Target, thioredoxin from an unclassified Hydrogenobaculum: MFKDMIEVTDKDIYQKVMASDTPAILIVTSPDNPRNQEFYEAIAKYIKLYGDKIGFYYLDTTKNDSQQDFGLWAEPSILCFAETMEMDRYENPPTDEQLQASINRMLRIK
Starting binder, a nanobody of 125 residues: QVQLQESGGGLVQPGGSLRLSCAASGFTFSLLIMGWFRQAPGKEREFVAASSRRGLFQNYADSVKGRFTISTDNAKNTVYLQMNSLNSGDTAVYYCAASTRFIFNVGPPERYDYWGQGTQVTVSS

Thioredoxins are small proteins that carry out redox chemistry in cells. Every structure and every verdict on binding below was computed; none was measured at the bench. Residues are numbered sequentially along each chain.

The starting nanobody met the target with all three of its variable loops, CDR1 to CDR3. The site mixed greasy and charged surface. Target helices supplied Tyr14, Met18, Gln68, Asp69 and Phe70, a strand supplied Met85 and Glu86, and a loop supplied Glu83 and Thr84. In CDR1, binder Leu32 lay against target Phe70. In CDR2, binder Ser52 and Arg54 hydrogen-bonded to Asp69 and Gln68, while Phe57 covered Tyr14. In CDR3, binder Phe102 and Phe104 sat over Tyr14 and Met18, and Arg111 hydrogen-bonded at Glu83 and Thr84.

## Candidate 1: I103L + F104Y + N105D

Binding with I103L + F104Y + N105D, all in CDR3, was predicted to improve, and this became the best design so far. Leu103 kept the contact with target Met85. Tyr104 kept Phe104's place against Tyr14, Met18, Ala19 and Thr84, along with its backbone pairing to Thr84. Asp105 gained a backbone hydrogen bond with Thr84, which Asn105 had only grazed. That added bond may have helped, but the three replacements came together and cannot be ranked.

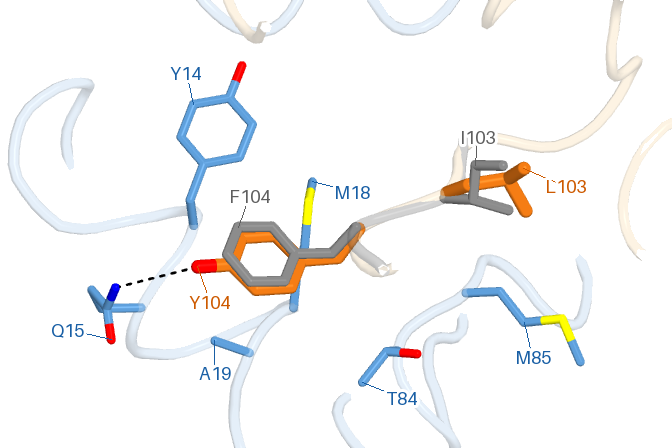
I103L + F104Y beside target Tyr14, Met18, Thr84 and Met85, with the old side chains gray, the new ones orange and the target's residues blue. The close-ups each come from a single predicted structure, whose polar contacts are dashed; the discussion ignores those that don't recur across predictions.

## Candidate 2: R54Y + L56R

Introduced into the best design so far, R54Y + L56R in CDR2 produced a predicted gain in binding, and the pair was carried forward. Arg54 had hydrogen-bonded to target Gln68 through its side chain; Tyr54 instead lay against Gln68 and Asp69, keeping the backbone bond to Asp69. Leu56 had touched only Asp69. Arg56 reached Asp65 as well and hydrogen-bonded to Gln68. A positive charge beside two acidic residues plausibly suited this patch, though R54Y may have contributed too.

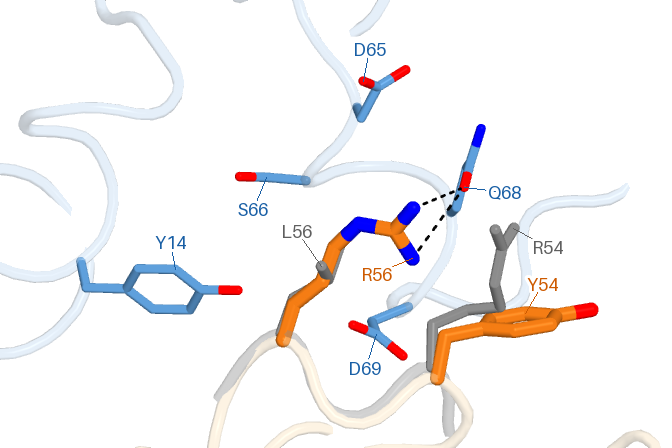
R54Y + L56R beside target Asp65, Gln68 and Asp69.

## Candidate 3: L32A + R53I + L103I

With L32A + R53I + L103I introduced into the binder, binding was predicted to weaken, so the best design so far stayed as it was. Ala32 still touched target Phe70, but Ile53 lost Arg53's backbone bond to Asp69, and Ile103 only skimmed Thr84 and Met85. Nearby, Tyr54 let go of Asp69 and Arg56 lost its backbone bond there. New contacts from Ser30 to Gly71 and from Thr100 to Arg89 did not make up the difference. Alanine's small size probably left Phe70 less well covered, but the shares of the three replacements are unknown.

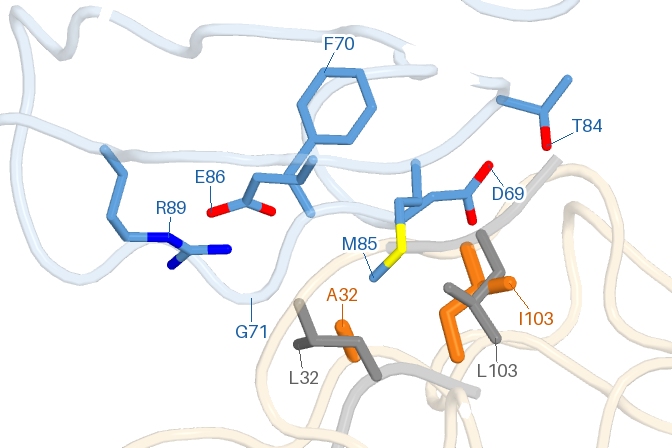
L32A + L103I beside target Phe70, Thr84 and Met85.

## Candidate 4: Y104F + R111G

Binding with Y104F + R111G, both in CDR3, was predicted to worsen greatly, and neither was kept. Phe104 held its backbone pairing with target Thr84 but left Tyr14 and Ala19 for Phe81 and Met85. Arg111 had hydrogen-bonded to Thr84 and to the backbone of Glu83, and had rested on Met85; Gly111 made no lasting contact. Binder Phe57 and Phe102 also came away from Tyr14. Glycine has no side chain with which to replace arginine's bonds, a likely part of the loss.

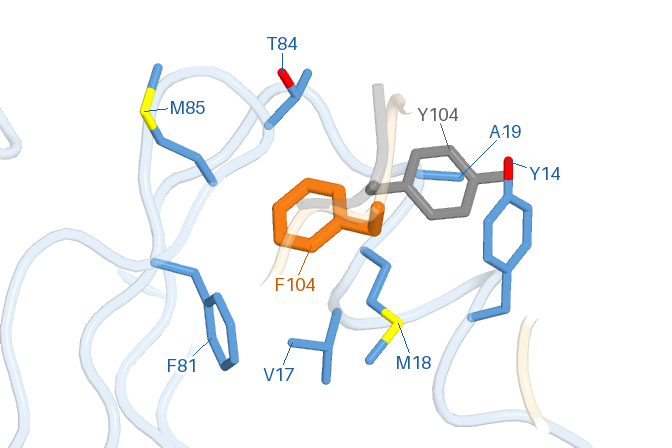
Y104F beside target Tyr14, Met18, Phe81, Thr84 and Met85.

## Candidate 5: R53K + R56W + F102V

Introduced into the best design so far, R53K + R56W + F102V produced a predicted gain in binding, and all three were carried forward. In CDR2, Lys53 gave up a backbone bond to target Asp69, while Trp56 spread over Asp10, Tyr14, Asp65, Ser66 and Asp69 at the cost of Arg56's bond to Gln68. In CDR3, Val102 left Tyr14 and Asp69 but kept Met18, Phe70, Phe81 and its backbone bonds to Glu86. Asp105 lost its backbone bond to Thr84. Tryptophan's large aromatic surface may have outweighed these losses, though no single replacement was isolated.

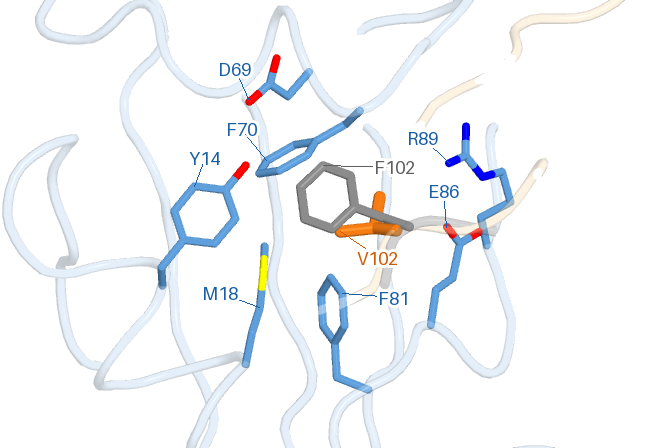
F102V beside target Tyr14, Met18, Phe70, Phe81 and Glu86.

## Candidate 6: K53R + W56R

With K53R + W56R introduced into the binder, binding was predicted to weaken by a large margin, and the best design so far was unchanged. Arg53 regained the backbone bond to target Asp69, and Arg56 formed a salt bridge with Asp65. Yet Arg56 no longer covered Asp10, Tyr14 or Ser66, and Tyr104 lost its packing against Thr84. Here the new charge pairing seemingly did not repay the lost aromatic contact.

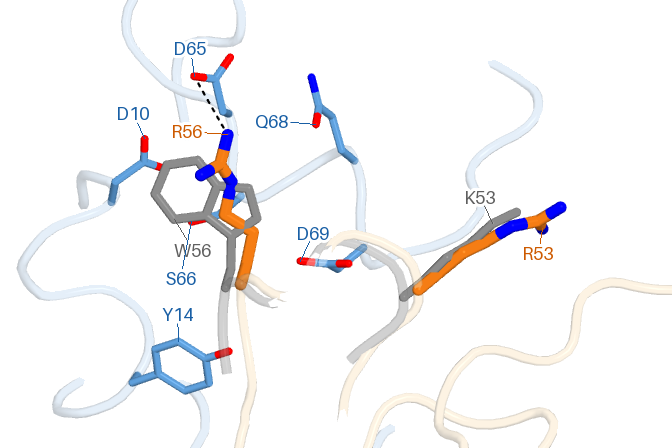
K53R + W56R beside target Asp10, Tyr14, Asp65 and Asp69.

## Candidate 7: K53R + Q58I + V102F

Binding with K53R + Q58I + V102F was predicted to worsen greatly, and nothing was carried forward. Arg53 merely grazed target Asp69 and Gly71, and position 58 in CDR2 had no steady contact before or after. Phe102 gained Tyr14, lost Phe81 and kept its bonds to Glu86. Tyr104 lost a hydrogen bond to Gln15, while Arg101 gained one to the backbone of Met87 and Asp105 regained its bond to Thr84. These mixed changes do not explain so large a drop.

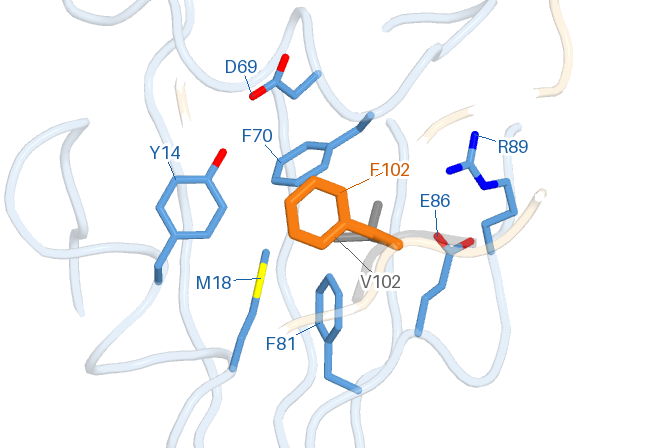
V102F beside target Tyr14, Met18, Phe70, Phe81 and Glu86.

## Candidate 8: F29S + W56R + V102F

Introduced into the best design so far, F29S + W56R + V102F produced a large predicted loss in binding and was set aside. In CDR1, Phe29 had no steady contact, whereas Ser29 touched target Trp73. Arg56 hydrogen-bonded to the backbone of Asp65 but gave up Asp10, Tyr14 and Ser66. Phe102 added Tyr14 and Asp69 to its existing contacts, and Asp105 regained its bond to Thr84. The narrower reach of Arg56 is one plausible cause among three replacements.

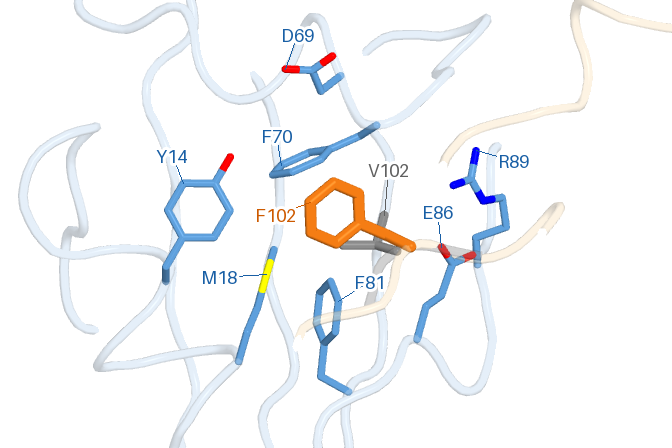
V102F beside target Tyr14, Met18, Asp69 and Phe70, from the candidate that also carried F29S + W56R.

## Candidate 9: L32V + K53R + V102F

With L32V + K53R + V102F introduced into the binder, binding was predicted to weaken greatly, leaving the best design so far in place. Val32 still met target Phe70, Arg53 made only passing contact with Gln68 and Asp69, and Phe102 added Tyr14 while keeping its other partners. The one clear loss was between Leu103 and Met85, which seems too little to account for the result.

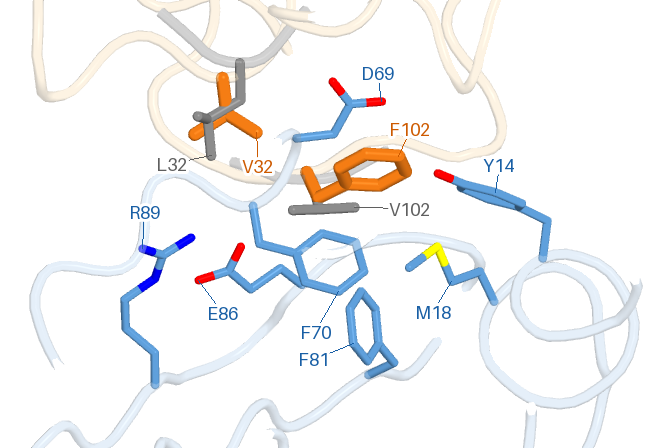
L32V + V102F beside target Tyr14, Met18, Phe70 and Phe81.

## Candidate 10: S52A + Y54H + F57L

Binding with S52A + Y54H + F57L, all in CDR2, was predicted to worsen greatly, and the candidate was dropped. Before, Ser52 hydrogen-bonded to target Asp69, Tyr54 lay against Gln68 and Asp69, and Phe57 covered Tyr14. Afterward the model could not place the binder reliably, so no new contacts can be described. Alanine cannot make serine's side-chain hydrogen bond, which may be part of the reason.

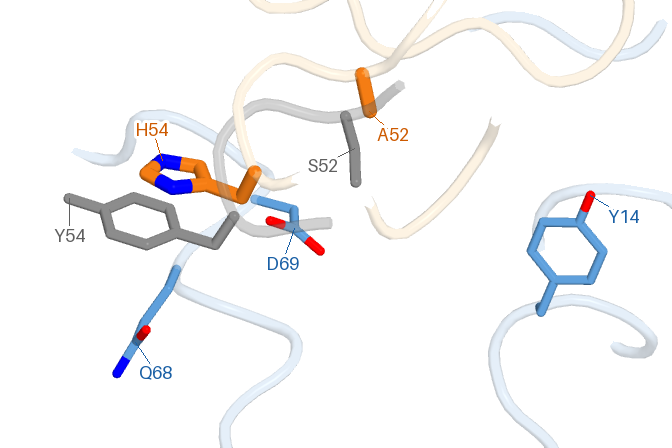
S52A + Y54H beside target Tyr14, Gln68 and Asp69.

## Candidate 11: W56R + V102F

Introduced into the best design so far, W56R + V102F produced a predicted loss in binding, and it was not adopted. Arg56 hydrogen-bonded to target Gln68 and to the backbone of Asp65, but left Asp10, Tyr14 and Ser66. Phe102 gained Tyr14 and Asp69, and Asp105 regained its bond to Thr84. Arginine's polar bonds perhaps offset only part of the lost tryptophan surface. The drop was smaller than in candidate 8, which differed only by F29S, so Phe29 appears to matter in this setting despite its lack of steady contact.

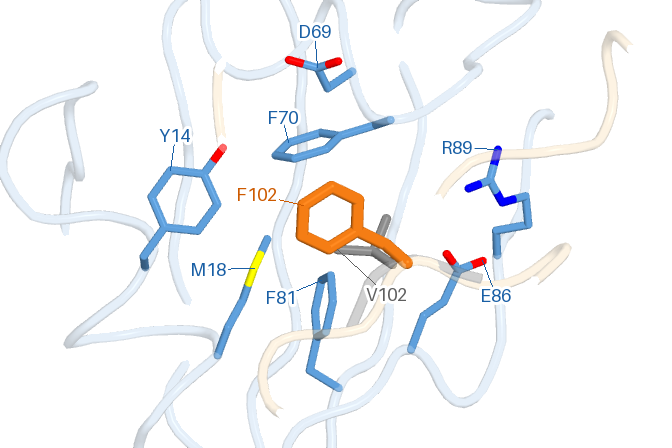
V102F beside target Tyr14, Met18, Asp69 and Phe70, from the candidate that also carried W56R.

## Candidate 12: V102F + R111K

With V102F + R111K introduced into the binder, binding was predicted to weaken greatly, and the best design so far stood. Phe102 gained target Tyr14 but lost Phe81 and one of its bonds to Glu86. Lys111 only grazed Met85, without Arg111's hydrogen bonds to Thr84 and the backbone of Glu83. Tyr104 also lost its bond to Gln15. Lysine carries the same charge as arginine, so charge alone was probably not enough at position 111.

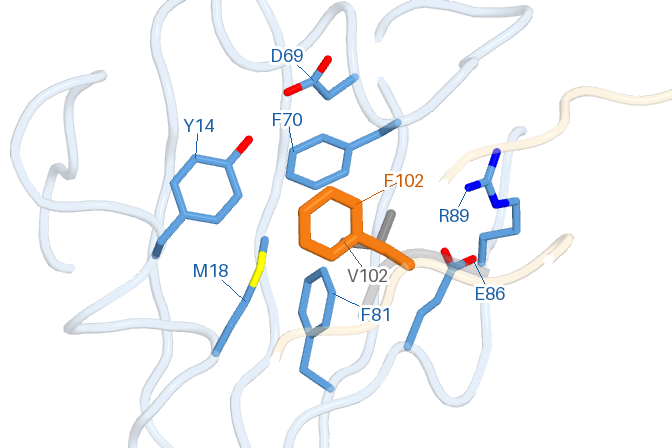
V102F beside target Tyr14, Met18, Phe81 and Glu86, from the candidate that also carried R111K.

## Candidate 13: L32V + V102F

Binding with L32V + V102F was predicted to worsen greatly, and neither replacement was kept. Val32 still rested on target Phe70. Phe102 exchanged Phe81 for Tyr14 and held Met18, Phe70 and its bonds to Glu86. With so little changed, the contacts do not account for the size of the loss.

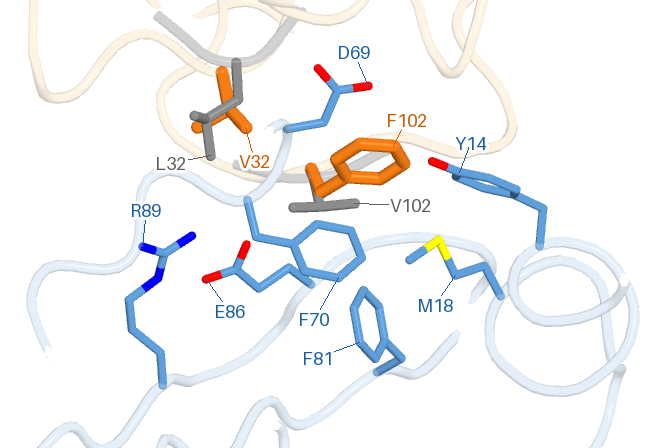
L32V + V102F beside target Tyr14, Phe70 and Phe81, with no other replacement present.

## Candidate 14: L32V + W56R + V102F

Introduced into the best design so far, L32V + W56R + V102F produced no net predicted change in binding, so the earlier design was retained. Val32 stayed on target Phe70, and Phe102 added Tyr14. Arg56 gave up Asp10, Tyr14 and Ser66 but formed a salt bridge with Asp69 and a hydrogen bond to Gln68. Ser30 gained bonds to Trp73 and the backbone of Gly71, while Tyr104 lost its bond to Gln15. Only W56R separated this candidate from candidate 13, so arginine seemed the better partner for Val32 and Phe102 together, perhaps through its charge pairing.

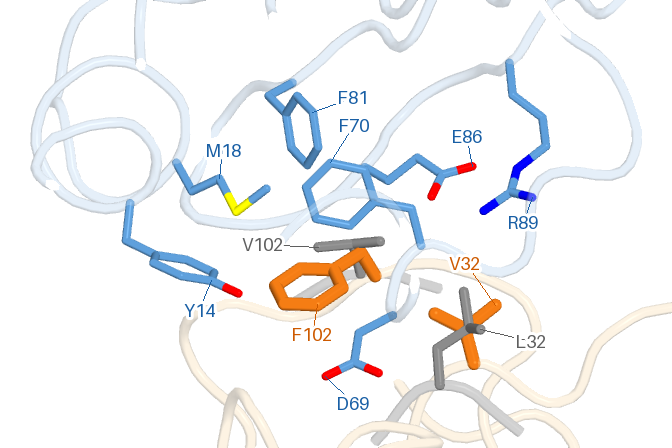
L32V + V102F beside target Tyr14, Met18, Phe70 and Phe81, from the candidate that also carried W56R.

## Candidate 15: F29S + V102F

With F29S + V102F introduced into the binder, binding was predicted to weaken, and the best design so far remained. Neither Phe29 nor Ser29 made steady contact with the target. Phe102 again took up Tyr14 and lost Phe81, keeping its bonds to Glu86. The contacts offer no clear reason for the decline.

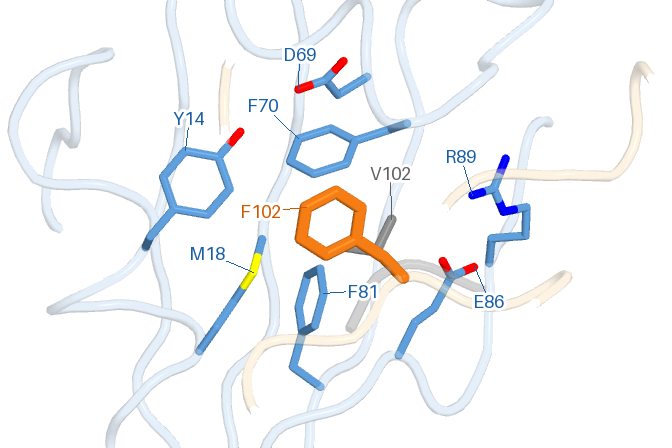
V102F beside target Tyr14, Met18, Phe70 and Phe81, from the candidate that also carried F29S.

## Candidate 16: S52D + Y54T + Y104W

Binding with S52D + Y54T + Y104W was predicted to worsen greatly, and the candidate was discarded. Ser52 and Tyr54 had both engaged target Asp69. Tyr104 had lain among Tyr14, Met18, Ala19 and Thr84, bonded to Gln15 and paired with the Thr84 backbone. No dependable placement of the new binder emerged. Asp52 would bring a negative charge toward Asp69, so repulsion is a reasonable suspicion, but the three effects cannot be separated.

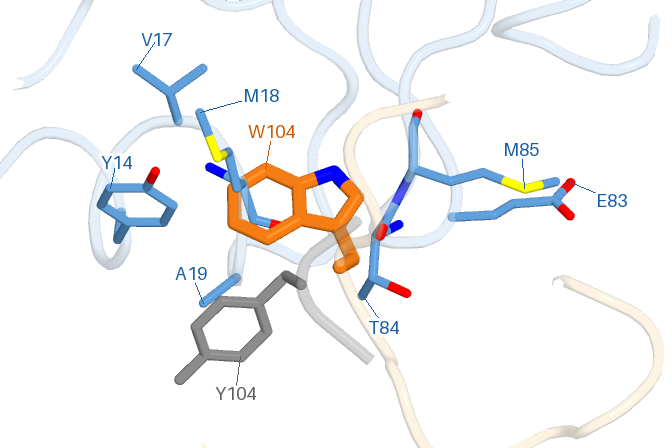
Y104W laid onto the earlier design's pose, beside target Tyr14, Met18, Ala19 and Thr84.

## Candidate 17: R101G + D105V + R111L

Introduced into the best design so far, R101G + D105V + R111L produced a large predicted loss in binding and went no further. Arg101 and Asp105 had made only light contact; Gly101 made none, and Val105 brushed target Tyr14. Leu111 lost every contact of Arg111. The whole binder shifted: Phe57 moved onto Ile13, Met18 and Ser66, Leu32 left Phe70, and Val102 left Met18 and Phe70. Leucine's side chain cannot hydrogen-bond, which probably weakened the hold near Thr84.

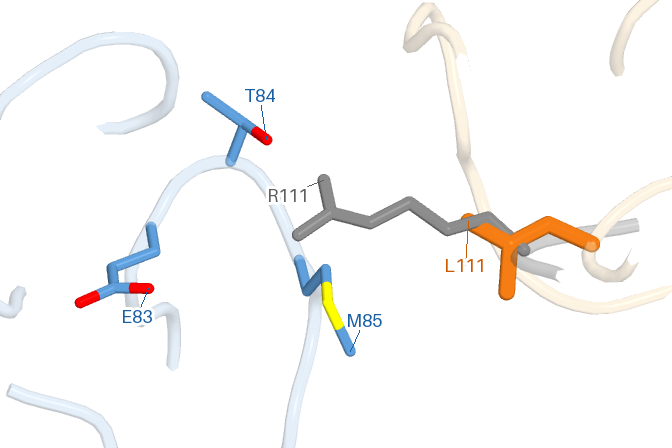
R111L beside target Glu83, Thr84 and Met85.

## Candidate 18: L32N + Y104I + R111F

With L32N + Y104I + R111F introduced into the binder, binding was predicted to weaken greatly, and the best design so far was left unchanged. Asn32 lost target Phe70. Ile104 kept only Thr84, without the bond to Gln15 or the backbone pairing. Phe111 still touched Met85 but made no hydrogen bonds. Val102 left Met18, Leu103 left Met85, and Phe57 picked up Ile13, Met18 and Asp69. Isoleucine lacks tyrosine's ring and hydroxyl, a likely contributor.

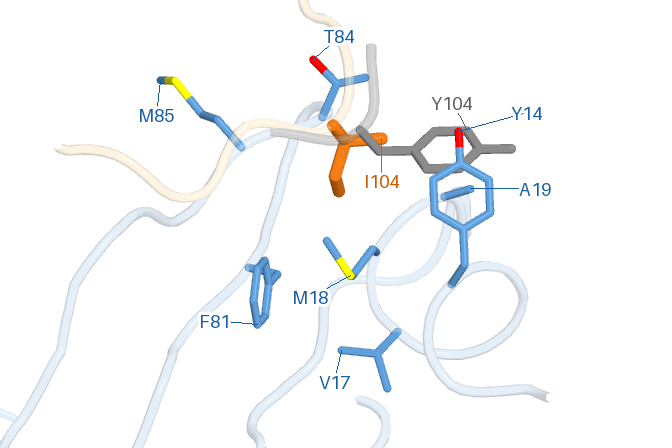
Y104I beside target Tyr14, Met18, Ala19 and Thr84.

## The best design overall

The best design overall was candidate 5, predicted to bind far better than the starting nanobody. It carried R53K + R54Y + L56W + F102V + I103L + F104Y + N105D relative to the start.

Final binder: QVQLQESGGGLVQPGGSLRLSCAASGFTFSLLIMGWFRQAPGKEREFVAASSKYGWFQNYADSVKGRFTISTDNAKNTVYLQMNSLNSGDTAVYYCAASTRVLYDVGPPERYDYWGQGTQVTVSS

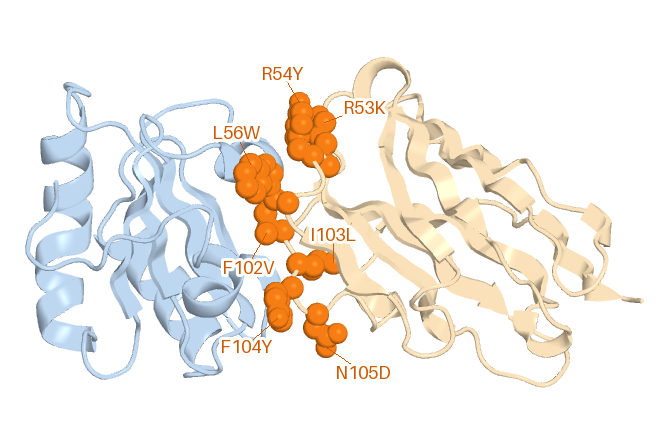
The whole final complex, with the target pale blue, the binder pale orange and the side chains that differ from the start shown as orange spheres.

## What this target wants from a binder

The predictions favor arginine at binder position 111, where it hydrogen-bonds to target Thr84 and the backbone of Glu83. Glycine, lysine, leucine and phenylalanine all appeared there in candidates with large losses, though always with other replacements.

At position 104 they favor tyrosine, an aromatic ring among Tyr14, Met18 and Ala19 with a hydroxyl that can bond to Gln15. Phenylalanine served in the starting design, but returning to it coincided with a large loss, as did tryptophan and isoleucine, again in company.

Positions 56 and 102 are best chosen together. Tryptophan at 56 with valine at 102 gave the best prediction. Phenylalanine at 102 never beat it, and matched it only alongside Arg56 and Val32. Arginine at 56 can pair with Asp65 or Asp69, but its value depended on its neighbors.

In the rest of CDR2, the predictions favor serine at 52, tyrosine at 54 and phenylalanine at 57, facing Asp69, Gln68 and Tyr14. Their replacements were tested only in groups, so their separate weights are unknown. Adding negative charge beside Asp65 and Asp69 looks unwise. Position 53 made little contact and offers less to build on.

Leucine suits position 32, against Phe70, and position 103, against Met85. Alanine and asparagine at 32 appeared only in weaker candidates, while valine's result varied with its companions. Isoleucine at 103 was likewise part of a losing group, so the case against it is tentative.